A phenylalanine on a loop of the target, a glyoxalase/bleomycin resistance-like N-terminal domain-containing protein from Pirellulales, lies against both a strand and a helix of an 87-residue minibinder. Around it, the binding site mixes aromatic side chains with asparagines and glutamines. All structures and effects on binding here are computational predictions, and none has been measured experimentally.

Target sequence: MTAAVKPVVSNMFINLPVQDLPRSVAFFESLGFSINKQFSNEQGACVVLGEHSYAMLLTIPFFETFTTKKTADAKQAVGALIALSVDSREVVDALVNAAGAAGGTPQESSTDHGFMYEWGFEDLDGHMWGPFWMDPNYVQPQEG

Starting binder sequence: GFMTEDEKEALSLLYEAINEMLENPDEDQERSFEVKDTTFDLTFKKDGTLTIEISNDKRYEEVTYKPGDNLDALFYWLRMLLALFLR

This is the structural model for those sequences.
Amino acid sequence: MTAAVKPVVSNMFINLPVQDLPRSVAFFESLGFSINKQFSNEQGACVVLGEHSYAMLLTIPFFETFTTKKTADAKQAVGALIALSVDSREVVDALVNAAGAAGGTPQESSTDHGFMYEWGFEDLDGHMWGPFWMDPNYVQPQEG
Amino acid sequence: GFMTEDEKEALSLLYEAINEMLENPDEDQERSFEVKDTTFDLTFKKDGTLTIEISNDKRYEEVTYKPGDNLDALFYWLRMLLALFLR
């Protein structure tokens, strides 16, 4: 019996089509994310979400070079929810409030479970983002 | 997306050149090659800086890689740029 291949993902790059690349770049910069300008041009921008996590914002024509399918309109239908674990409740709030201030759409309310805190927003193109925090020291009490 | 044959050739040549340059970090190095109508000029400096210039009669792009940068991100960006230049 041979060992099965066990996939290990080293880095994640999510490609997202955007209508106005300069505006989307400014939007993510206002949330506090860095743009890797070395891996960006007028057709695409590399948003650094973390050490191994990136969002590639692509103009519609550039995005369409990689597929024969129609580009989905995220303002009309949900194709994905992008969850982002972050360091604190305060970071969750900062991201969603900054998104709202920059022209995105915060979800109606946040949810605090005690051991987990989550909120969400739509960006300028309607892509859905869900920052959340998990208590790293959580111990599950048996009391309800 | 799949890659065209020109894109596969260009990515392979980029990989070979970049890997050779990174394996010999104590030397300034230059490599150049052409695929279809597009020229790729690579410059490696002893400080670890790698510069890749991609050009044809329609487009120009310069990509810089420095020690500490994510190498997977570099190759993924280069793979994406090939679609702009070779299609």

In the starting model, the binder's fourth strand runs beside target Gln38, Phe39 and Asn41. Its second helix extends from target Asn11 and Phe13 to Phe62 and Phe66, with binder Trp77 at the center. All mutations are in the binder, and the contact partners named are the target's unless marked otherwise. Each mutant is built on and compared with the reference, the best design so far, which at first is the starting binder.

## Mutant 1

Asn70, in the loop before the second helix, is changed to Gln. The asparagine hydrogen-bonds to target Asn11 and Tyr54 and packs against Tyr54. The mutation is expected to reduce affinity and is not kept. Gln70 retains those hydrogen bonds and reaches the Glu51 backbone, but no longer packs on Tyr54. Its extra methylene may make it a poorer, more flexible fit.

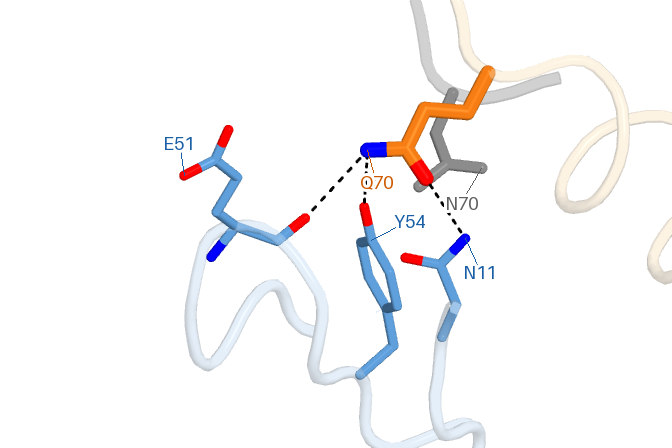
Asn70 to Gln beside target Asn11, Glu51 and Tyr54, with the old side chain in gray, the new one in orange and target residues in blue. These views use one predicted model apiece and draw its polar contacts as dashes; the discussion ignores those that don't recur across predictions.

## Mutant 2

Glu61 to Asn, in the fourth strand, is paired with Ala83 to Asn, in the second helix. Glu61 hydrogen-bonds to and rests against target Asn41, while Ala83 touches Phe66. Predicted affinity is essentially unchanged, and the reference stands. Asn61 keeps only the hydrogen bond. Asn83 still touches Phe66 and adds packing and hydrogen bonds with target Thr65, and binder Met80 gains Met56. Gains and losses may cancel.

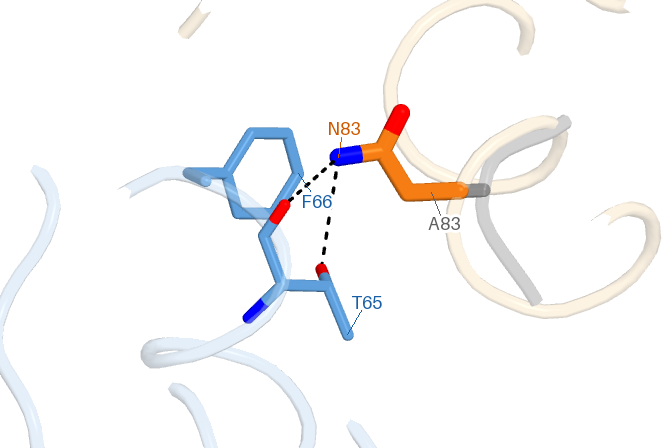
Ala83 to Asn beside target Thr65 and Phe66.

## Mutant 3

This mutant combines Asn70 to Tyr with Tyr76 to Phe and Leu84 to Val, both in the second helix. Asn70 engages target Asn11 and Tyr54, Tyr76 lies on Phe13 and hydrogen-bonds to Asn15, and Leu84 meets Gln43 and Phe62. The set is expected to reduce affinity greatly and is discarded. The binder cannot be placed on the target with confidence, so the new contacts are unknown. Added bulk at 70, the missing hydroxyl at 76 and a shorter side chain at 84 could each contribute.

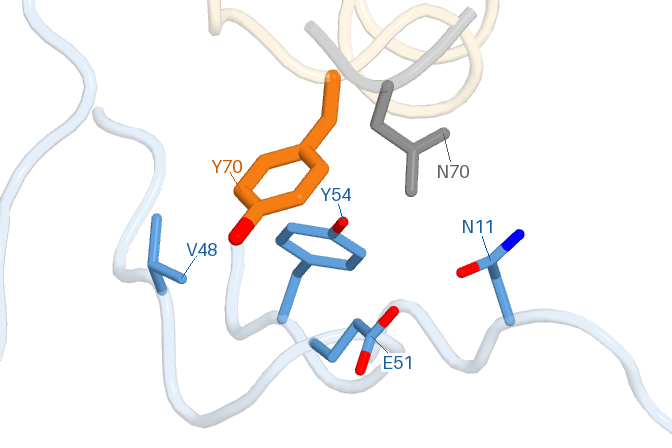
Asn70 to Tyr with target Asn11, Val48, Glu51 and Tyr54.

## Mutant 4

Binder Tyr65, a fourth-strand residue that grazes target Gln38, becomes Thr, and Leu84, which contacts Gln43 and Phe62, becomes Phe. Together they are expected to reduce affinity, and neither is retained. The new threonine packs on Phe39 and Phe84 keeps the leucine's partners, but binder Asn70 loses its packing against Tyr54. That distant loss suggests a shift in how the binder sits, which either mutation might cause.

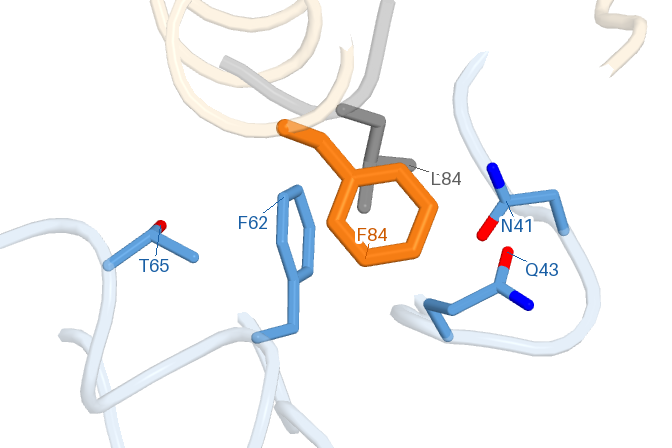
Leu84 to Phe among target Asn41, Gln43, Phe62 and Thr65.

## Mutant 5

The mutations are Thr64 to Ala, Asn70 to Asp and Leu84 to Ile. Thr64, in the fourth strand, makes a backbone hydrogen bond to target Gln38; Asn70 bridges Asn11 and Tyr54; Leu84 lies against Gln43 and Phe62. This combination is expected to reduce affinity and is set aside. Ala64 only brushes Gln38 and Phe39, Asp70 holds Tyr54 but releases Asn11, and Ile84 keeps both partners. The lost hydrogen bonds are a plausible cause, as is a negative charge near target Glu51.

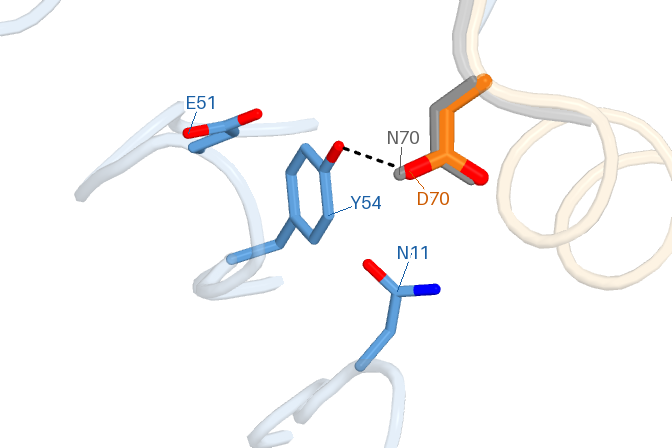
Asn70 to Asp near target Asn11, Glu51 and Tyr54.

## Mutant 6

Lys66, a loop residue in marginal contact with target Gln38, is changed to Asp. Met80, which packs from the second helix against Leu58, Phe62 and Phe66, is changed to Leu. The pair is expected to enhance affinity, and this mutant becomes the reference. Asp66 hydrogen-bonds to Gln38, and binder Thr64 adds a further bond to it. Leu80 exchanges Leu58 for Met56 while keeping both phenylalanines. A carboxylate suits the glutamine's amide, and leucine is less flexible than methionine, so either mutation may be responsible.

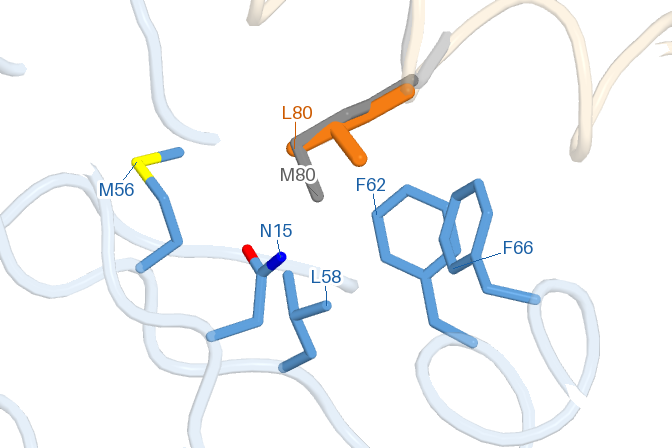
Met80 to Leu with target Asn15, Met56, Leu58, Phe62 and Phe66.

## Mutant 7

Asp69, a loop residue hydrogen-bonded to target Gln38, is replaced by Gln. This single mutation is expected to enhance affinity and is carried forward. Gln69 bonds to the same partner, so the contacts alone do not explain the gain. A longer, neutral amide may meet Gln38 at a better angle, or avoid repulsion from the binder's newly introduced Asp66.

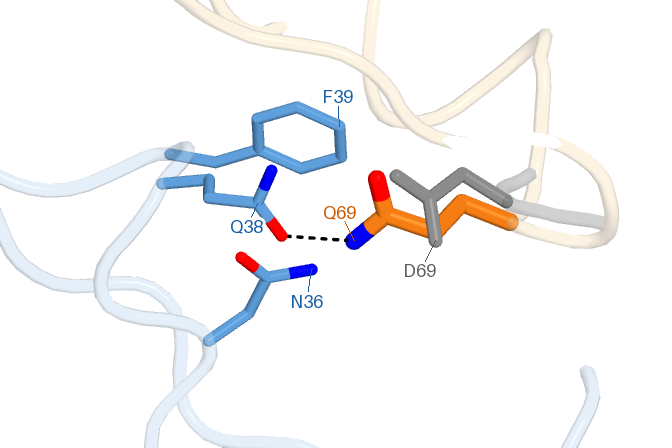
Asp69 to Gln beside target Asn36, Gln38 and Phe39.

## Mutant 8

Phe2 to Tyr, near the N-terminus, accompanies Tyr15 to Lys in the first helix and Ser55 to Glu in the third strand. Phe2 skims target Phe66, and the others have no stable contact. The mutant is expected to enhance affinity, and all three mutations enter the reference. None of the new side chains steadily touches the target, although binder Ala73 now packs against Tyr54. The effect is presumably indirect and cannot be assigned to one mutation.

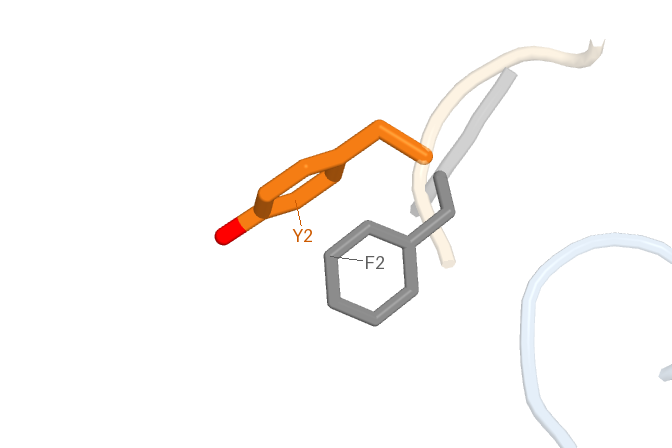
Phe2 to Tyr, with no target residue close enough to draw.

## Mutant 9

Glu34, in the first strand and without a lasting target contact, becomes Lys. No appreciable change in affinity is expected, so Glu34 stays. The lysine also finds no partner, which probably explains why reversing the charge matters so little.

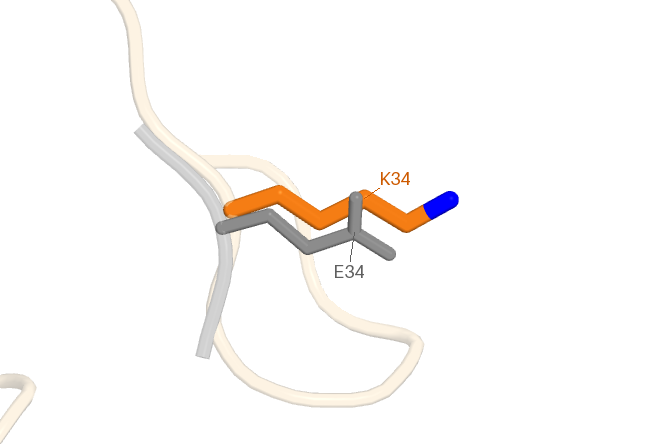
Glu34 to Lys, with no target residue nearby.

## Mutant 10

In the second helix, Leu74 is changed to Phe and Tyr76 to Trp. Leu74 rests on target Phe39; Tyr76 lies against Phe13, Asn15 and Met56 and hydrogen-bonds to Asn15. The pair is expected to reduce affinity sharply and is rejected. Both larger residues keep their partners, and binder Tyr2, Asp72 and Arg87 gain packing, while Thr64 loses its added bond to Gln38. These changes hardly account for so large a drop; the extra bulk may strain the helix or its seating.

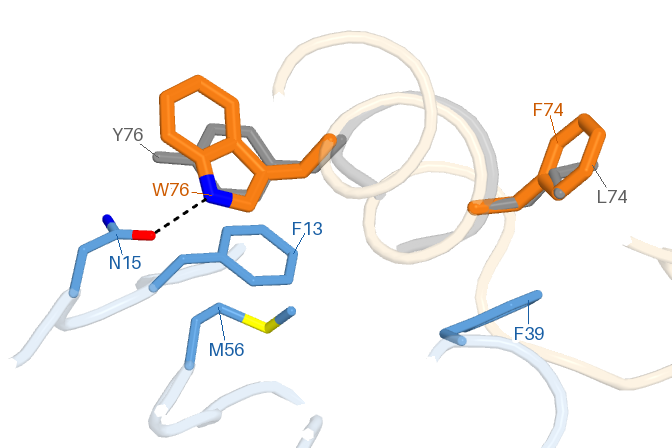
Leu74 to Phe and Tyr76 to Trp against target Phe13, Asn15, Phe39 and Met56.

## Mutant 11

Glu34 to Lys returns, with binder Thr38 to Val in the second strand and Asp57 to Glu in a loop. None of the original residues engages the target consistently. Affinity is expected to remain about the same, and the reference is kept. The replacements likewise stay off the interface.

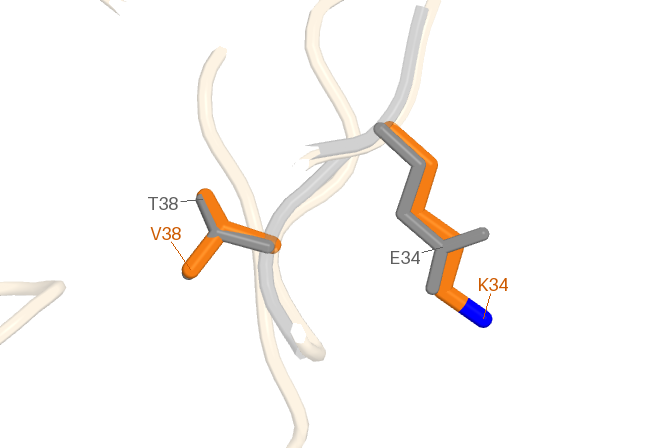
Glu34 to Lys and Thr38 to Val, with no target residue within drawing range.

## Mutant 12

Leu71, which belongs to the second helix but has no steady target partner, becomes Ile. The mutation is predicted to be neutral and is not adopted. Ile71 makes no stable contact either, and the binder appears to accept either isomer here.

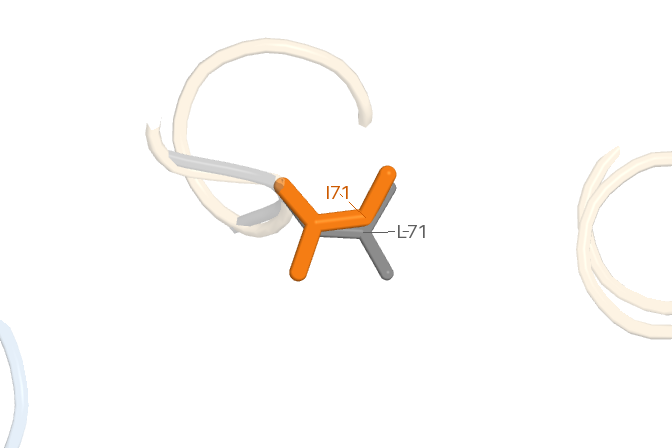
Leu71 to Ile, too far from the target for any of its residues to appear.

## Mutant 13

Leu86, at the end of the second helix and without regular target contact, is replaced by Phe. Expected affinity stays about level, leaving the reference in place. The ring gains no partner. Binder Leu80 loses its packing on target Phe62, apparently at little cost.

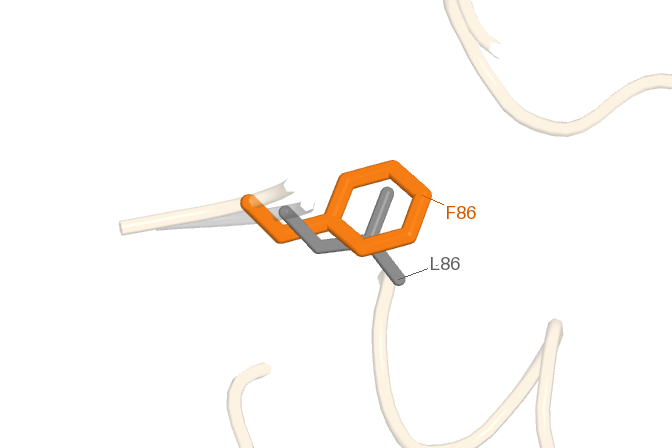
Leu86 to Phe, with no target residue close by.

## Mutant 14

Glu23 to Asp, in the first helix, joins Asp57 to Glu and Leu86 to Phe, all at positions without persistent target contact. Little effect on affinity is expected, and none is carried forward. The new residues remain off the interface. Binder Leu80 again loses Phe62 and Arg87 gains packing on target Thr65, seemingly minor adjustments.

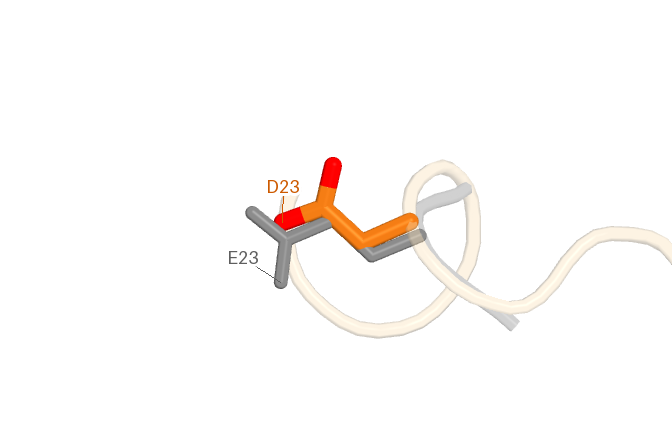
Glu23 to Asp, with no target residue near enough to show.

## Mutant 15

Here Asp66 becomes Asn, Asn70 becomes Ala, and Leu81, in the second helix, becomes Thr. Asp66 bonds to target Gln38. Asn70 by now bonds to Asn11, Tyr54 and the Glu51 backbone, and Leu81 lightly touches Asn41 and Phe62. The mutant is expected to reduce affinity substantially and is dropped.

Asn66 preserves its bond and Thr81 still grazes Phe62, but Ala70 keeps only a slight contact with Tyr54, from which binder Ala73 also withdraws. A new salt bridge from binder Arg59 to target Glu42 does not compensate. Loss of the polar network at 70 is a likely contributor, though Thr81 may also weaken the helix.

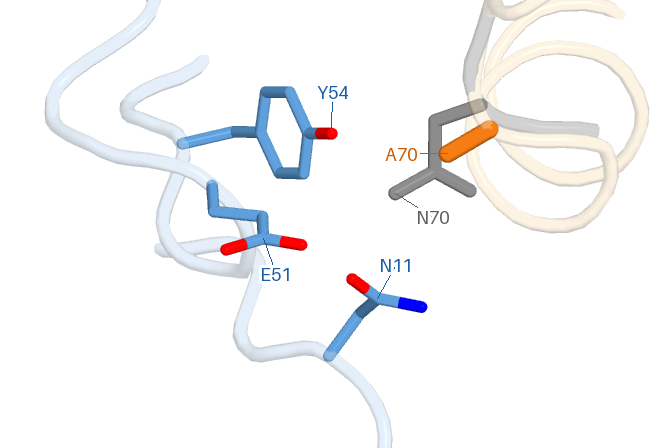
Asn70 to Ala facing target Asn11, Glu51 and Tyr54.

## Mutant 16

Asn70, with its bonds to target Asn11, Glu51 and Tyr54, is changed to His. The substitution is expected to reduce affinity, so Asn70 remains. His70 retains only the bond to the Glu51 backbone, and binder Ala73 loses Tyr54. The rigid ring probably cannot reproduce the fit of the small amide.

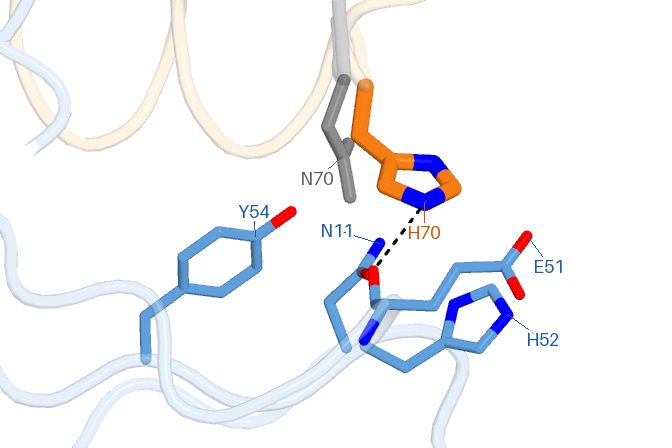
Asn70 to His among target Asn11, Glu51, His52 and Tyr54.

## Mutant 17

Binder Lys36, a loop residue with no sustained target contact, becomes Ser. Affinity is expected to be largely unaffected, and the reference holds. Ser36 is equally uninvolved, suggesting that this charge is dispensable.

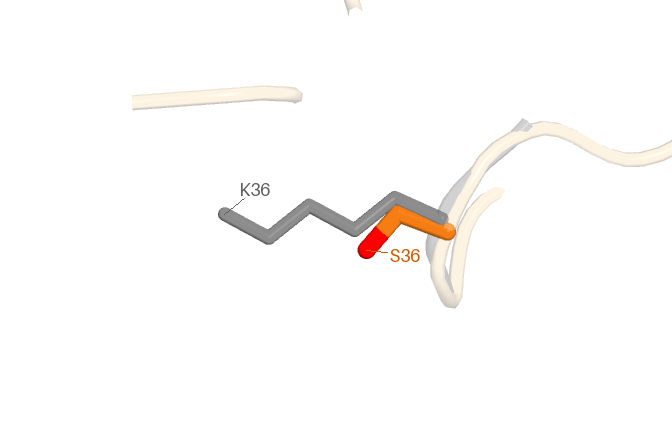
Lys36 to Ser, with no target residue in the vicinity.

## Mutant 18

Thr64 to Ser is combined with Leu74 to Ile and Leu80 to Gly. Thr64 hydrogen-bonds to target Gln38, Leu74 contacts Phe39, and Leu80 packs against Met56, Phe62 and Phe66. These mutations are expected to reduce affinity markedly and are not kept.

Ser64 retains only the backbone bond, Ile74 still meets Phe39, and Gly80 scarcely reaches Phe62 and Phe66. Binder Val63 loses Phe39, and Asn70 loses its bonds to Glu51 and Tyr54. Glycine probably leaves a cavity and loosens the helix, although its effect is not isolated.

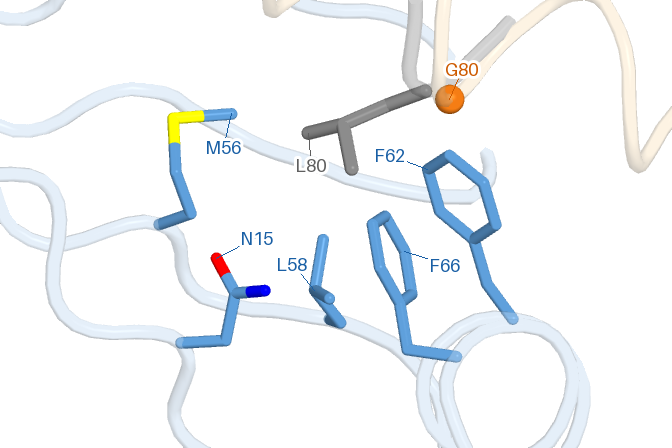
Leu80 to Gly opposite target Asn15, Met56, Leu58, Phe62 and Phe66.

## Mutant 19

Binder Tyr65 becomes Ser, Asp72 becomes Ile and Leu81 becomes Thr. Tyr65 brushes target Gln38 and Phe39, Asp72 hydrogen-bonds to Asn11 from the second helix, and Leu81 grazes Asn41 and Phe62. The combination is expected to reduce affinity greatly, and the reference is unchanged.

Ile72 packs on Asn11 and Phe13 but cannot replace the hydrogen bond, while Ser65 and Thr81 remain marginal. Binder Gln69 gains Asn36 and Phe39, but Thr64 loses a bond to Gln38, and Asn70 loses its Glu51 bond and Tyr54 packing. A hydrophobic group may suit this polar edge poorly, and the smaller residues at 65 and 81 may undermine the binder's own packing.

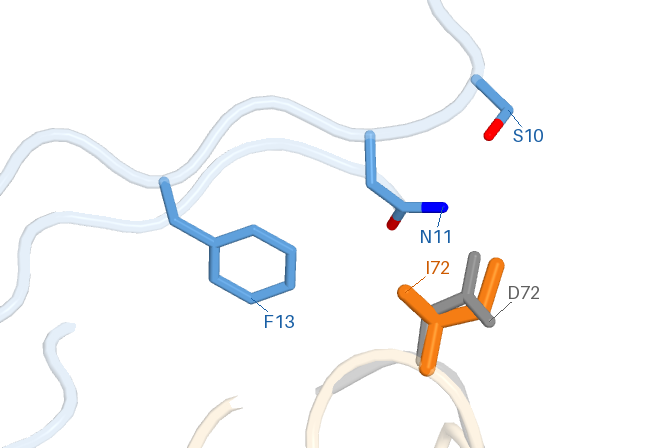
Asp72 to Ile beside target Ser10, Asn11 and Phe13.

## Final design and site preferences

The best design overall is mutant 8, which carries Phe2 to Tyr, Tyr15 to Lys, Ser55 to Glu, Lys66 to Asp, Asp69 to Gln and Met80 to Leu. Its interface is modeled with confidence, and its predicted affinity is much higher than that of the starting binder.

Final binder sequence: GYMTEDEKEALSLLKEAINEMLENPDEDQERSFEVKDTTFDLTFKKDGTLTIEIENDKRYEEVTYDPGQNLDALFYWLRLLLALFLR

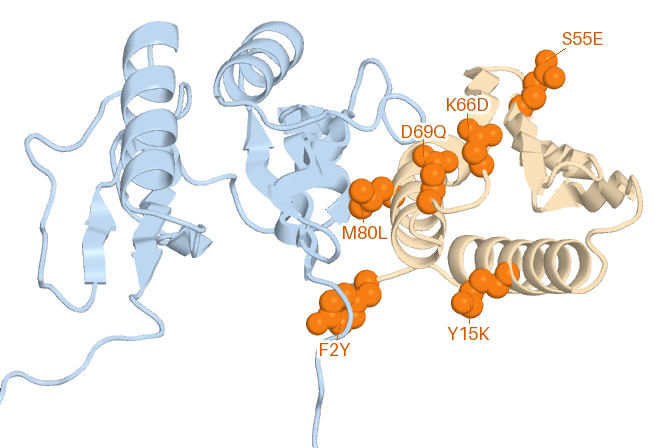
The final complex, with the target in pale blue, the binder in pale orange and side chains that differ from the start as orange spheres.

The predictions favor a hydrophobic center with closely fitted polar edges. Binder Val63, Ala73, Leu74 and Trp77 surround target Phe39, although Val63, Ala73 and Trp77 are never varied. Tyr76 covers Phe13 and bonds to Asn15, and leucines at 80 and 84 cover the patch around Phe62. At the edges, target Gln38 is best served by hydrogen-bonding side chains, namely Thr64, Asp66 and Gln69. The region of Asn11, Glu51 and Tyr54 favors the small amide of Asn70, with Asp72 alongside.

The clearest change to avoid is replacing Asn70, since even Gln or His alone lowers predicted affinity. The predictions also disfavor combinations containing larger aromatics at 74 and 76, Gly at 80, Ile at 72, Thr at 81, small residues at 65 or replacements of Leu84, although none of these is tested alone. Binder positions 23, 34, 36, 38, 57, 71 and 86 tolerate the mutations tried, with no expected gain.